Reading a minibinder's interface with a bacterial DUF1579 protein

The target is a bacterial DUF1579 domain-containing protein, of which the sequence here may be one domain. Its site lies mostly on strands, with a few loops, and mixes aromatic side chains with polar and charged ones.

Target sequence: MKWLLIALSILVSNLNLKAQTVMDSSTFDFWVGEWSATWDNGNGTVGKGANKIVKILDEKVIQENFADEAGFKGTSISVFNPTQKKWHQAWADNQGGYFDLEGEVIGDKKIFKTKVKEVNDKKYIQRMLFYDIKPQSFTWDWEKSEDGGNTWTLQWRIGYTKMK

The starting minibinder, 82 residues long: MKISSSLSREELADILERHFRALSGRPIYGLMDRARKRRFRRLARRFRRTGDRAALEEAIDAFLDLYGASDDADAFVEELRR

Every structure and outcome here comes from computation, and none from a laboratory measurement. Each variant makes a few swaps in the binder and is compared with the parent, the best design so far.

True or false: G30S, A69L and D71N together boost predicted affinity? In the binder's loops, G30 grazes target Q155 and A69 rests against target Y124 and Q126, while D71 in helix 4 forms a salt bridge with target K117. False; predicted affinity goes down, and the parent stays. The variant cannot be placed reliably on the target, so losing the charge that pairs with K117 is only a possible cause.

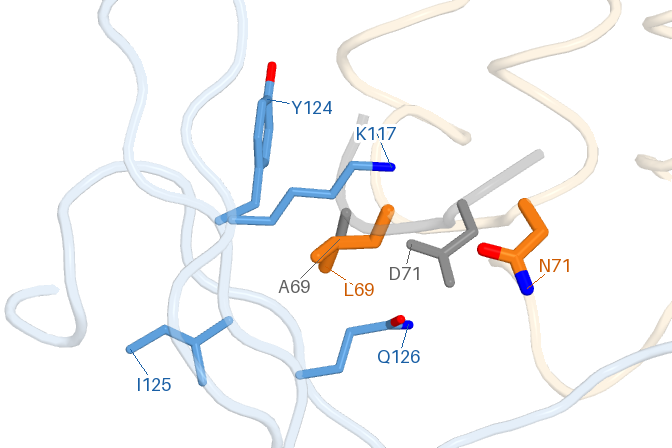
A69L and D71N near target K117, Y124 and Q126, with old side chains gray, new ones orange and target residues blue. The close-ups each come from a single predicted structure, whose polar contacts are dashed; a bond that most other predictions lack is treated as absent in the text.

Should we worry about Y29R, L31F and D74V? Loop residue Y29 skims target G97, F99 and Q155; L31 meets target W156 and bonds backbone to backbone with Q155; D74 in helix 4 pairs with target K117. Yes, binding is predicted to worsen, and the swaps are dropped. No dependable arrangement emerges, although removing another acid beside K117 may contribute.

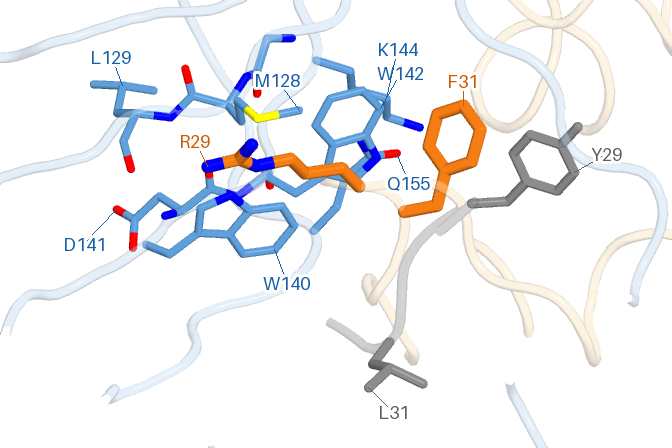
Y29R and L31F, laid onto the parent's pose, with target W140, W142, K144 and Q155.

Is L31F with M32A expected to keep, gain or lose binding? Both loop residues share backbone hydrogen bonds with target Q155, while L31 leans on target W156 and M32 on target L154 and Q155. It is likely to gain, and becomes the parent. F31 keeps leucine's contacts and adds target W39 and N41; A32 keeps its neighbors but loses the backbone bond. The ring plausibly fills more space beside the tryptophans, though either swap could contribute.

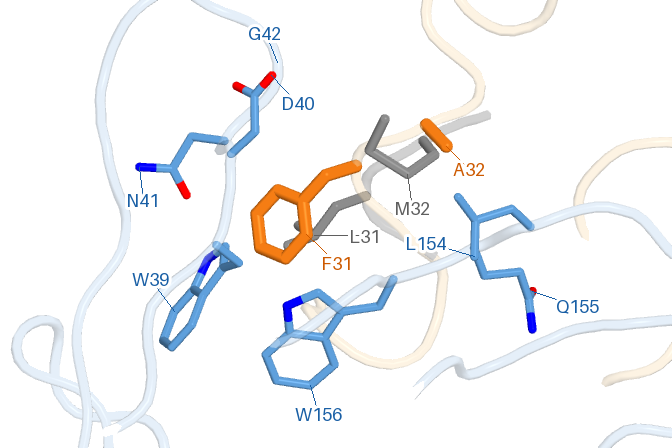
L31F and M32A beside target W39, N41, L154, Q155 and W156.

Do the loop swaps D33T, G68Y and A69V improve modelled binding? D33 pairs with target K144, the G68 backbone bonds to target K117, and A69 lies against target Y124 and Q126, its backbone bonding to the latter. No, predicted binding is far worse, and the parent stands. The variant's placement is uncertain; a lost charge or a crowded loop could be responsible.

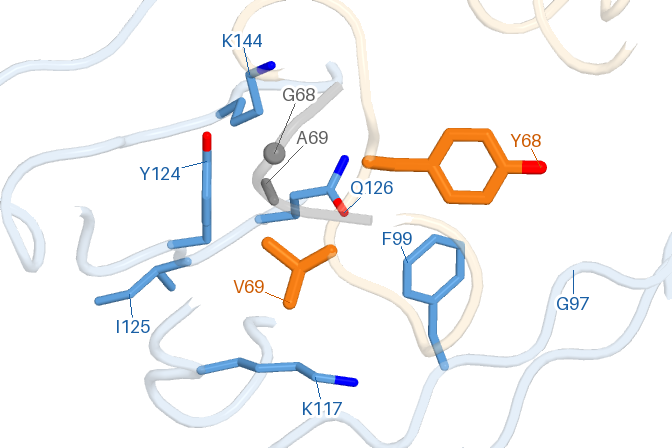
A69V and G68Y near target K117, Y124, Q126 and K144.

Is predicted binding gained or reduced with I28A and F31L? Loop residue I28 contacts target F72 and F99 and bonds through its backbone to target W142; F31 meets target W39, N41 and W156. Greatly reduced, so neither swap is kept. There is no trustworthy complex to inspect, but shrinking both side chains probably leaves aromatic surface uncovered.

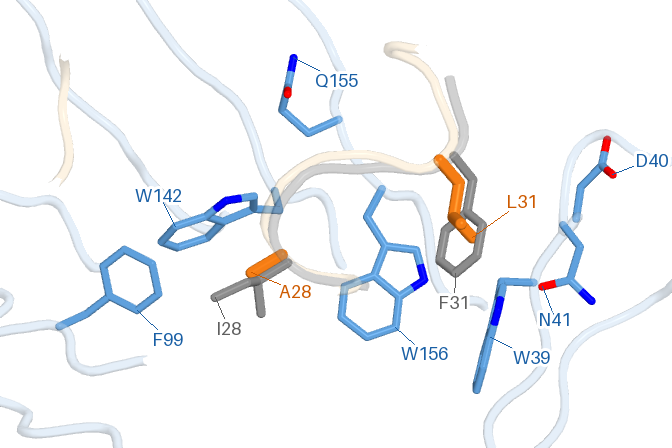
F31L and I28A among target W39, N41, F99, W142 and W156.

True or false: R26G, P27Y and D71N raise computed affinity? In the loop, R26 lies along target Q95 and P27 against target F72 and W156, while D71 pairs with target K117. False; computed affinity falls, and the parent remains. The new contacts are unresolved. Adding glycine and removing proline may loosen the loop, and asparagine cannot form a salt bridge.

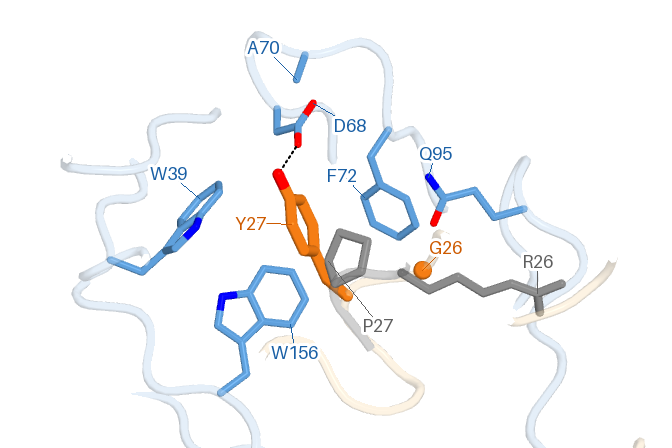
P27Y and R26G near target F72, Q95 and W156.

Might I28V and D65I damage the predicted interface? I28 sits against target F72 and F99. D65 in helix 3 pairs with target K122, bonds through its backbone to target K144, and lies near the similarly charged target E146. Yes, binding is predicted to worsen sharply, and both are discarded. With no reliable placement, one can only suspect that a shorter side chain and a lost salt bridge outweigh any relief from repulsion.

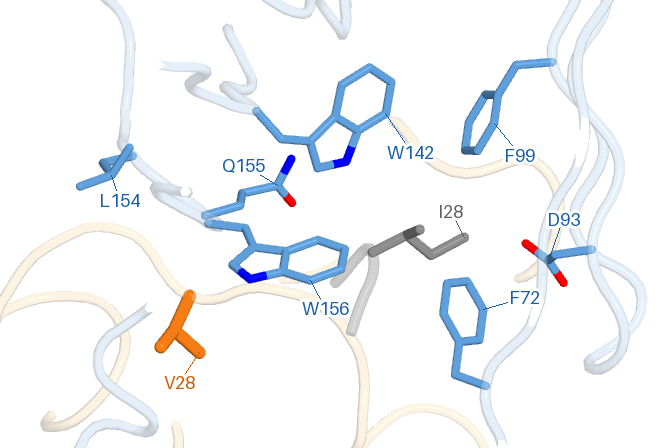
I28V, laid onto the parent's pose, with target F72, F99, W142 and W156.

Would we expect F31W with D33I to keep, gain or lose binding? F31 nestles against target W39, N41 and W156, and D33 pairs with target K144. It is likely to lose a great deal, so the parent holds. Its position on the target is unclear. Tryptophan may be too large here, or the missing acid may be the problem.

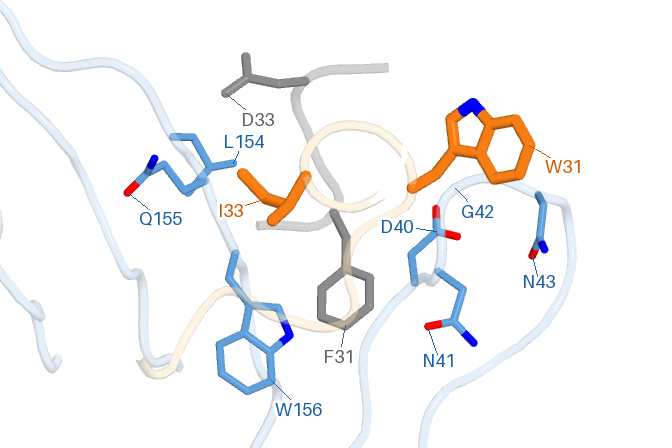
F31W and D33I near target D40, N41, Q155 and W156.

Do P27A, I28W and G68A make for better modelled binding? P27 touches target F72 and W156, I28 touches target F72 and F99, and the backbones of I28 and G68 bond to target W142 and K117, respectively. Yes, predicted binding rises greatly, and this variant is the new parent.

W28 settles among target W91, F99, W140, W142 and W156 and hydrogen bonds to target D93. A27 keeps proline's neighbors and adds a backbone bond to target Q95, while A68 meets target Y124. F31 loses its backbone bond to target Q155, and A32 its contact with target L154. Tryptophan's broad ring and NH donor seem well suited to an aromatic hollow containing an acid, though its share of the gain is not isolated.

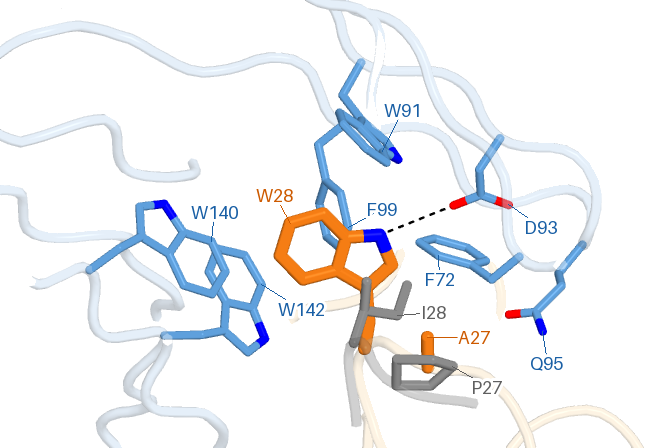
I28W and P27A with target F72, W91, D93, Q95, F99, W140 and W142.

Is computed binding gained or reduced with L66F and D74E? The backbone of L66, in helix 3, bonds to target K144, and D74 pairs with target K117. Heavily reduced, leaving the parent in place. F66 only brushes target K144 and Q155, E74 hardly engages K117, and binder R36 loses its salt bridge to target E146. Keeping a charge seems insufficient when the surrounding geometry changes.

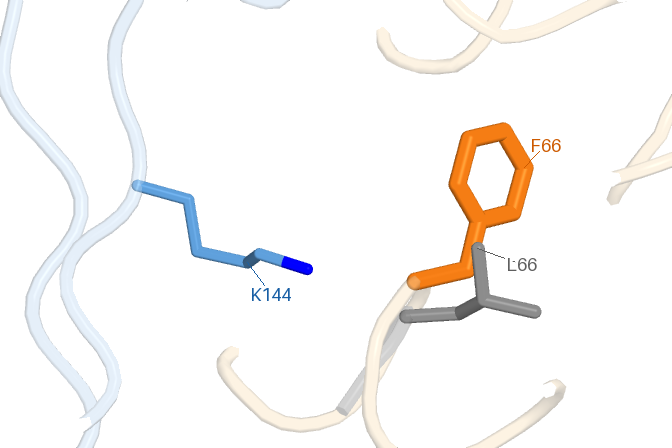
L66F beside target K144.

True or false: W28M and F31Y strengthen predicted binding? W28 fills the aromatic hollow and bonds to target D93; F31 touches target W39, N41 and W156. False; it weakens, and the parent stays. M28 reaches target F72 and bonds by its backbone to W142, but loses W140 and D93. Y31 trades target N41 for a backbone bond to Q155, and binder Y29 gains target F99. These additions apparently cannot repay the losses.

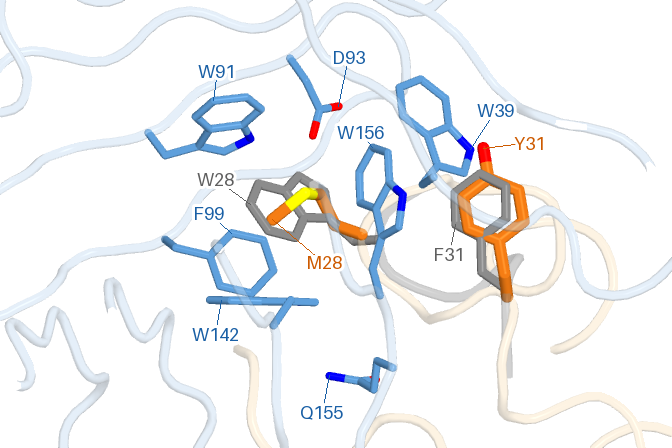
W28M and F31Y among target W39, W91, D93, F99 and W156.

Are D61N and L66W, both in helix 3, cause for concern? D61 has no lasting target contact, and L66 makes its backbone bond to target K144. Yes, binding is predicted to be much worse, and neither is carried forward. N61 grazes target N120, W66 merely skims K144 and Q155, and binder R34 no longer rests on target G42. A bulky ring may displace the helix backbone.

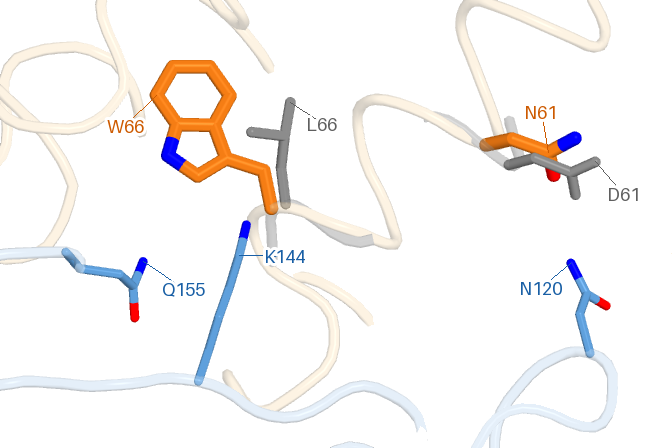
L66W and D61N near target N120, K144 and Q155.

Should A32Q with D74N keep, gain or lose binding in the prediction? A32 rests on target Q155, and D74 pairs with target K117. It is likely to lose, so the parent continues. Q32 still contacts Q155, while N74 holds K117 by a hydrogen bond alone. Giving up the charge attraction is a plausible cost.

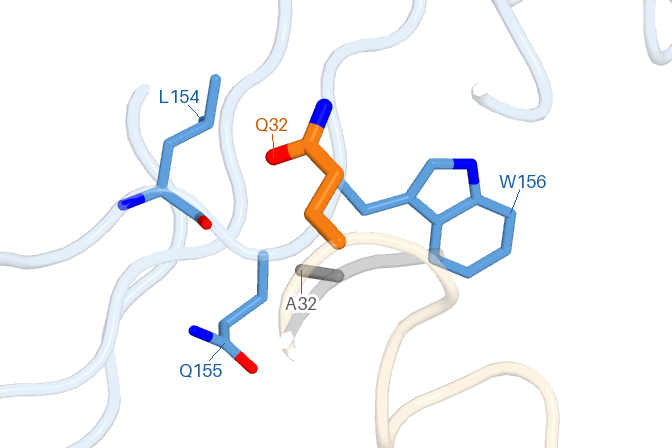
A32Q beside target L154, Q155 and W156.

Do F31P, A32K and A68G improve predicted binding? F31 meets target W39, N41 and W156, A32 meets target Q155, and A68 meets target Y124. No, it worsens, and the variant is set aside. P31 retains only N41, and K32 and G68 make just glancing contacts. New contacts appear elsewhere, but the links from binder R36 to target E146 and binder L66 to target K144 disappear. Thinner packing in both loops may shift the binder.

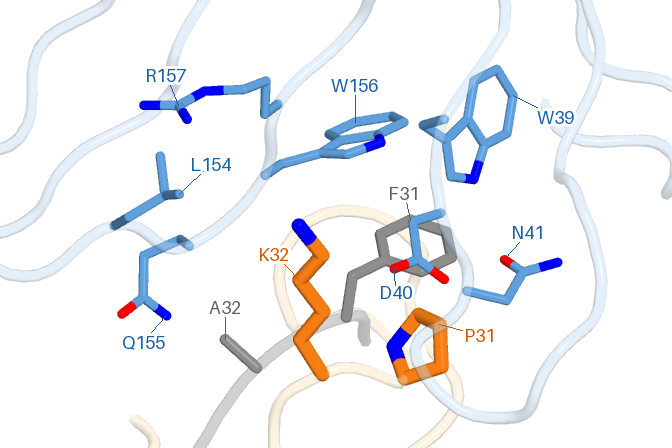
F31P and A32K near target W39, N41, Q155 and W156.

Is modelled binding gained or reduced with L66V and A69Q? L66 bonds by its backbone to target K144, and A69 sits against target Y124 and Q126. Reduced, and the parent is retained. Q69 adds contact with K144 and a hydrogen bond to Q126, but V66 loses the backbone bond and binder R34 loses its packing against target G42. Valine, less comfortable in helices, may cost more than glutamine adds.

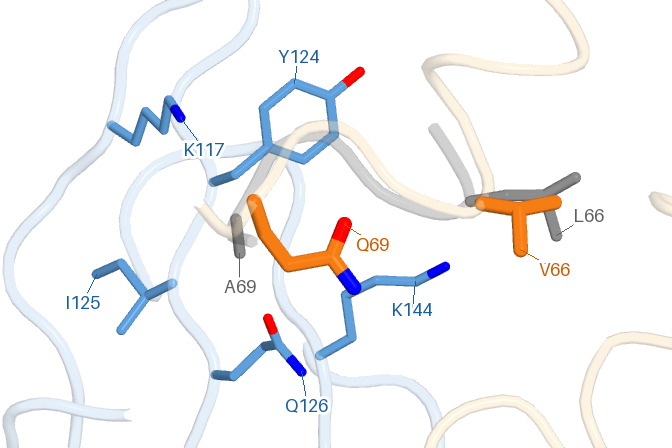
A69Q and L66V with target Y124, Q126 and K144.

True or false: W28L and A69E lift predicted affinity? W28 spans the aromatic hollow and bonds to target D93, while A69 touches target Y124 and Q126. False; it drops steeply, and the parent stays. L28 bonds by its backbone to target W142 but loses W140 and D93. E69 adds a salt bridge to target K144, which apparently cannot offset a less filled hollow and may carry its own cost.

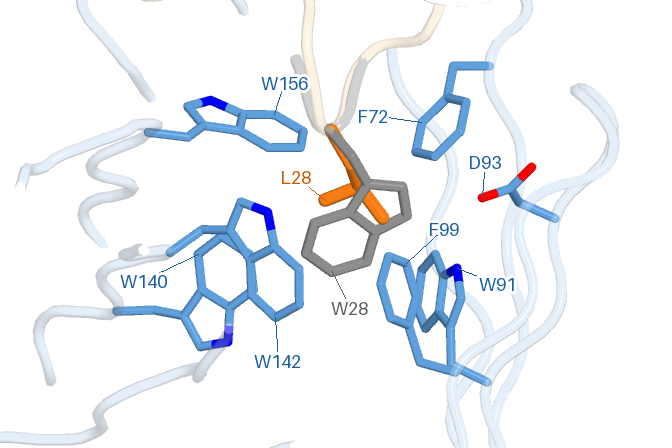
W28L among target W91, D93, F99, W140, W142 and W156.

Should A27P with L64M worry us? A27 touches target F72 and W156 and bonds through its backbone to target Q95; L64 in helix 3 lightly brushes target V119, N120 and Y124. No, binding is predicted to improve, and both swaps are kept. P27 retains the aromatic neighbors without the Q95 bond, M64 remains peripheral, and binder Y29 gains a hydrogen bond to target Q126. Proline may steady the loop, but the contacts do not settle which swap helps.

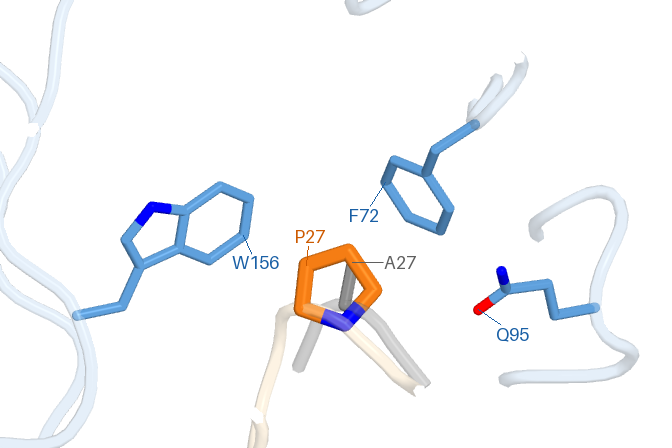
A27P beside target F72, Q95 and W156.

Is a variant with F31T, A32N and D65E expected to keep, gain or lose binding? F31 contacts target W39, N41 and W156, A32 contacts target Q155, and D65 pairs with target K122. It is likely to lose, and the parent stands. T31 exchanges the ring's contacts for a backbone bond to Q155, N32 scarcely reaches the target, and E65 has a backbone bond to target K144 instead of the salt bridge. Binder R36 and A68 also lose target E146 and V119, respectively. Lost packing and charge pairing probably both matter.

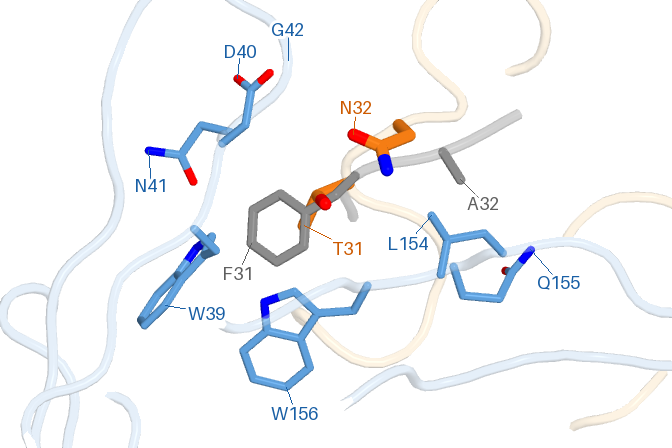
F31T and A32N near target W39, N41, Q155 and W156.

The best design overall carries I28W, L31F, M32A, L64M and G68A. Its interface is confidently modelled, and it is predicted to bind far better than the start.

Its sequence: MKISSSLSREELADILERHFRALSGRPWYGFADRARKRRFRRLARRFRRTGDRAALEEAIDAFMDLYAASDDADAFVEELRR

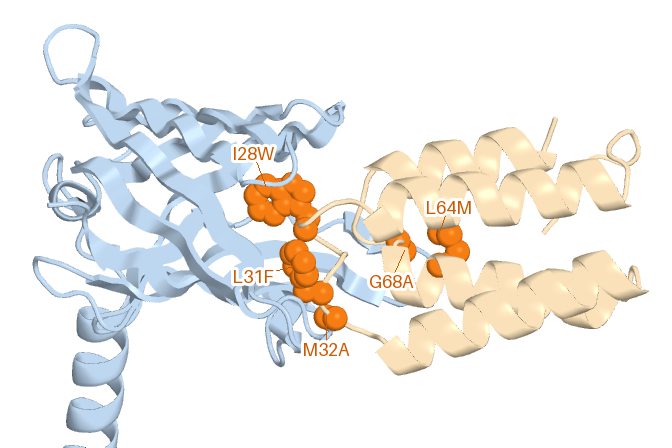
The whole final complex, with the target pale blue, the binder pale orange and side chains that differ from the start as orange spheres.

The predictions favor a binder loop that covers the target's aromatic surface. That means proline at 27 against target F72 and W156, tryptophan at 28 filling the hollow and bonding to target D93, phenylalanine at 31 against target W39, N41 and W156, and a small alanine at 32. In the other loop, they favor alanines at 68 and 69 beside target Y124, with leucine at 66 in the preceding helix offering its backbone to target K144.

Around this core, they favor aspartates facing the target's lysines: binder D33 with K144, D65 with K122, and D71 and D74 with K117. They argue against smaller side chains at 28, replacing F31 or L66, enlarging the alanines at 68 and 69, and neutralizing or lengthening those aspartates. Because the swaps come in groups, each of these preferences is an inference from combined changes.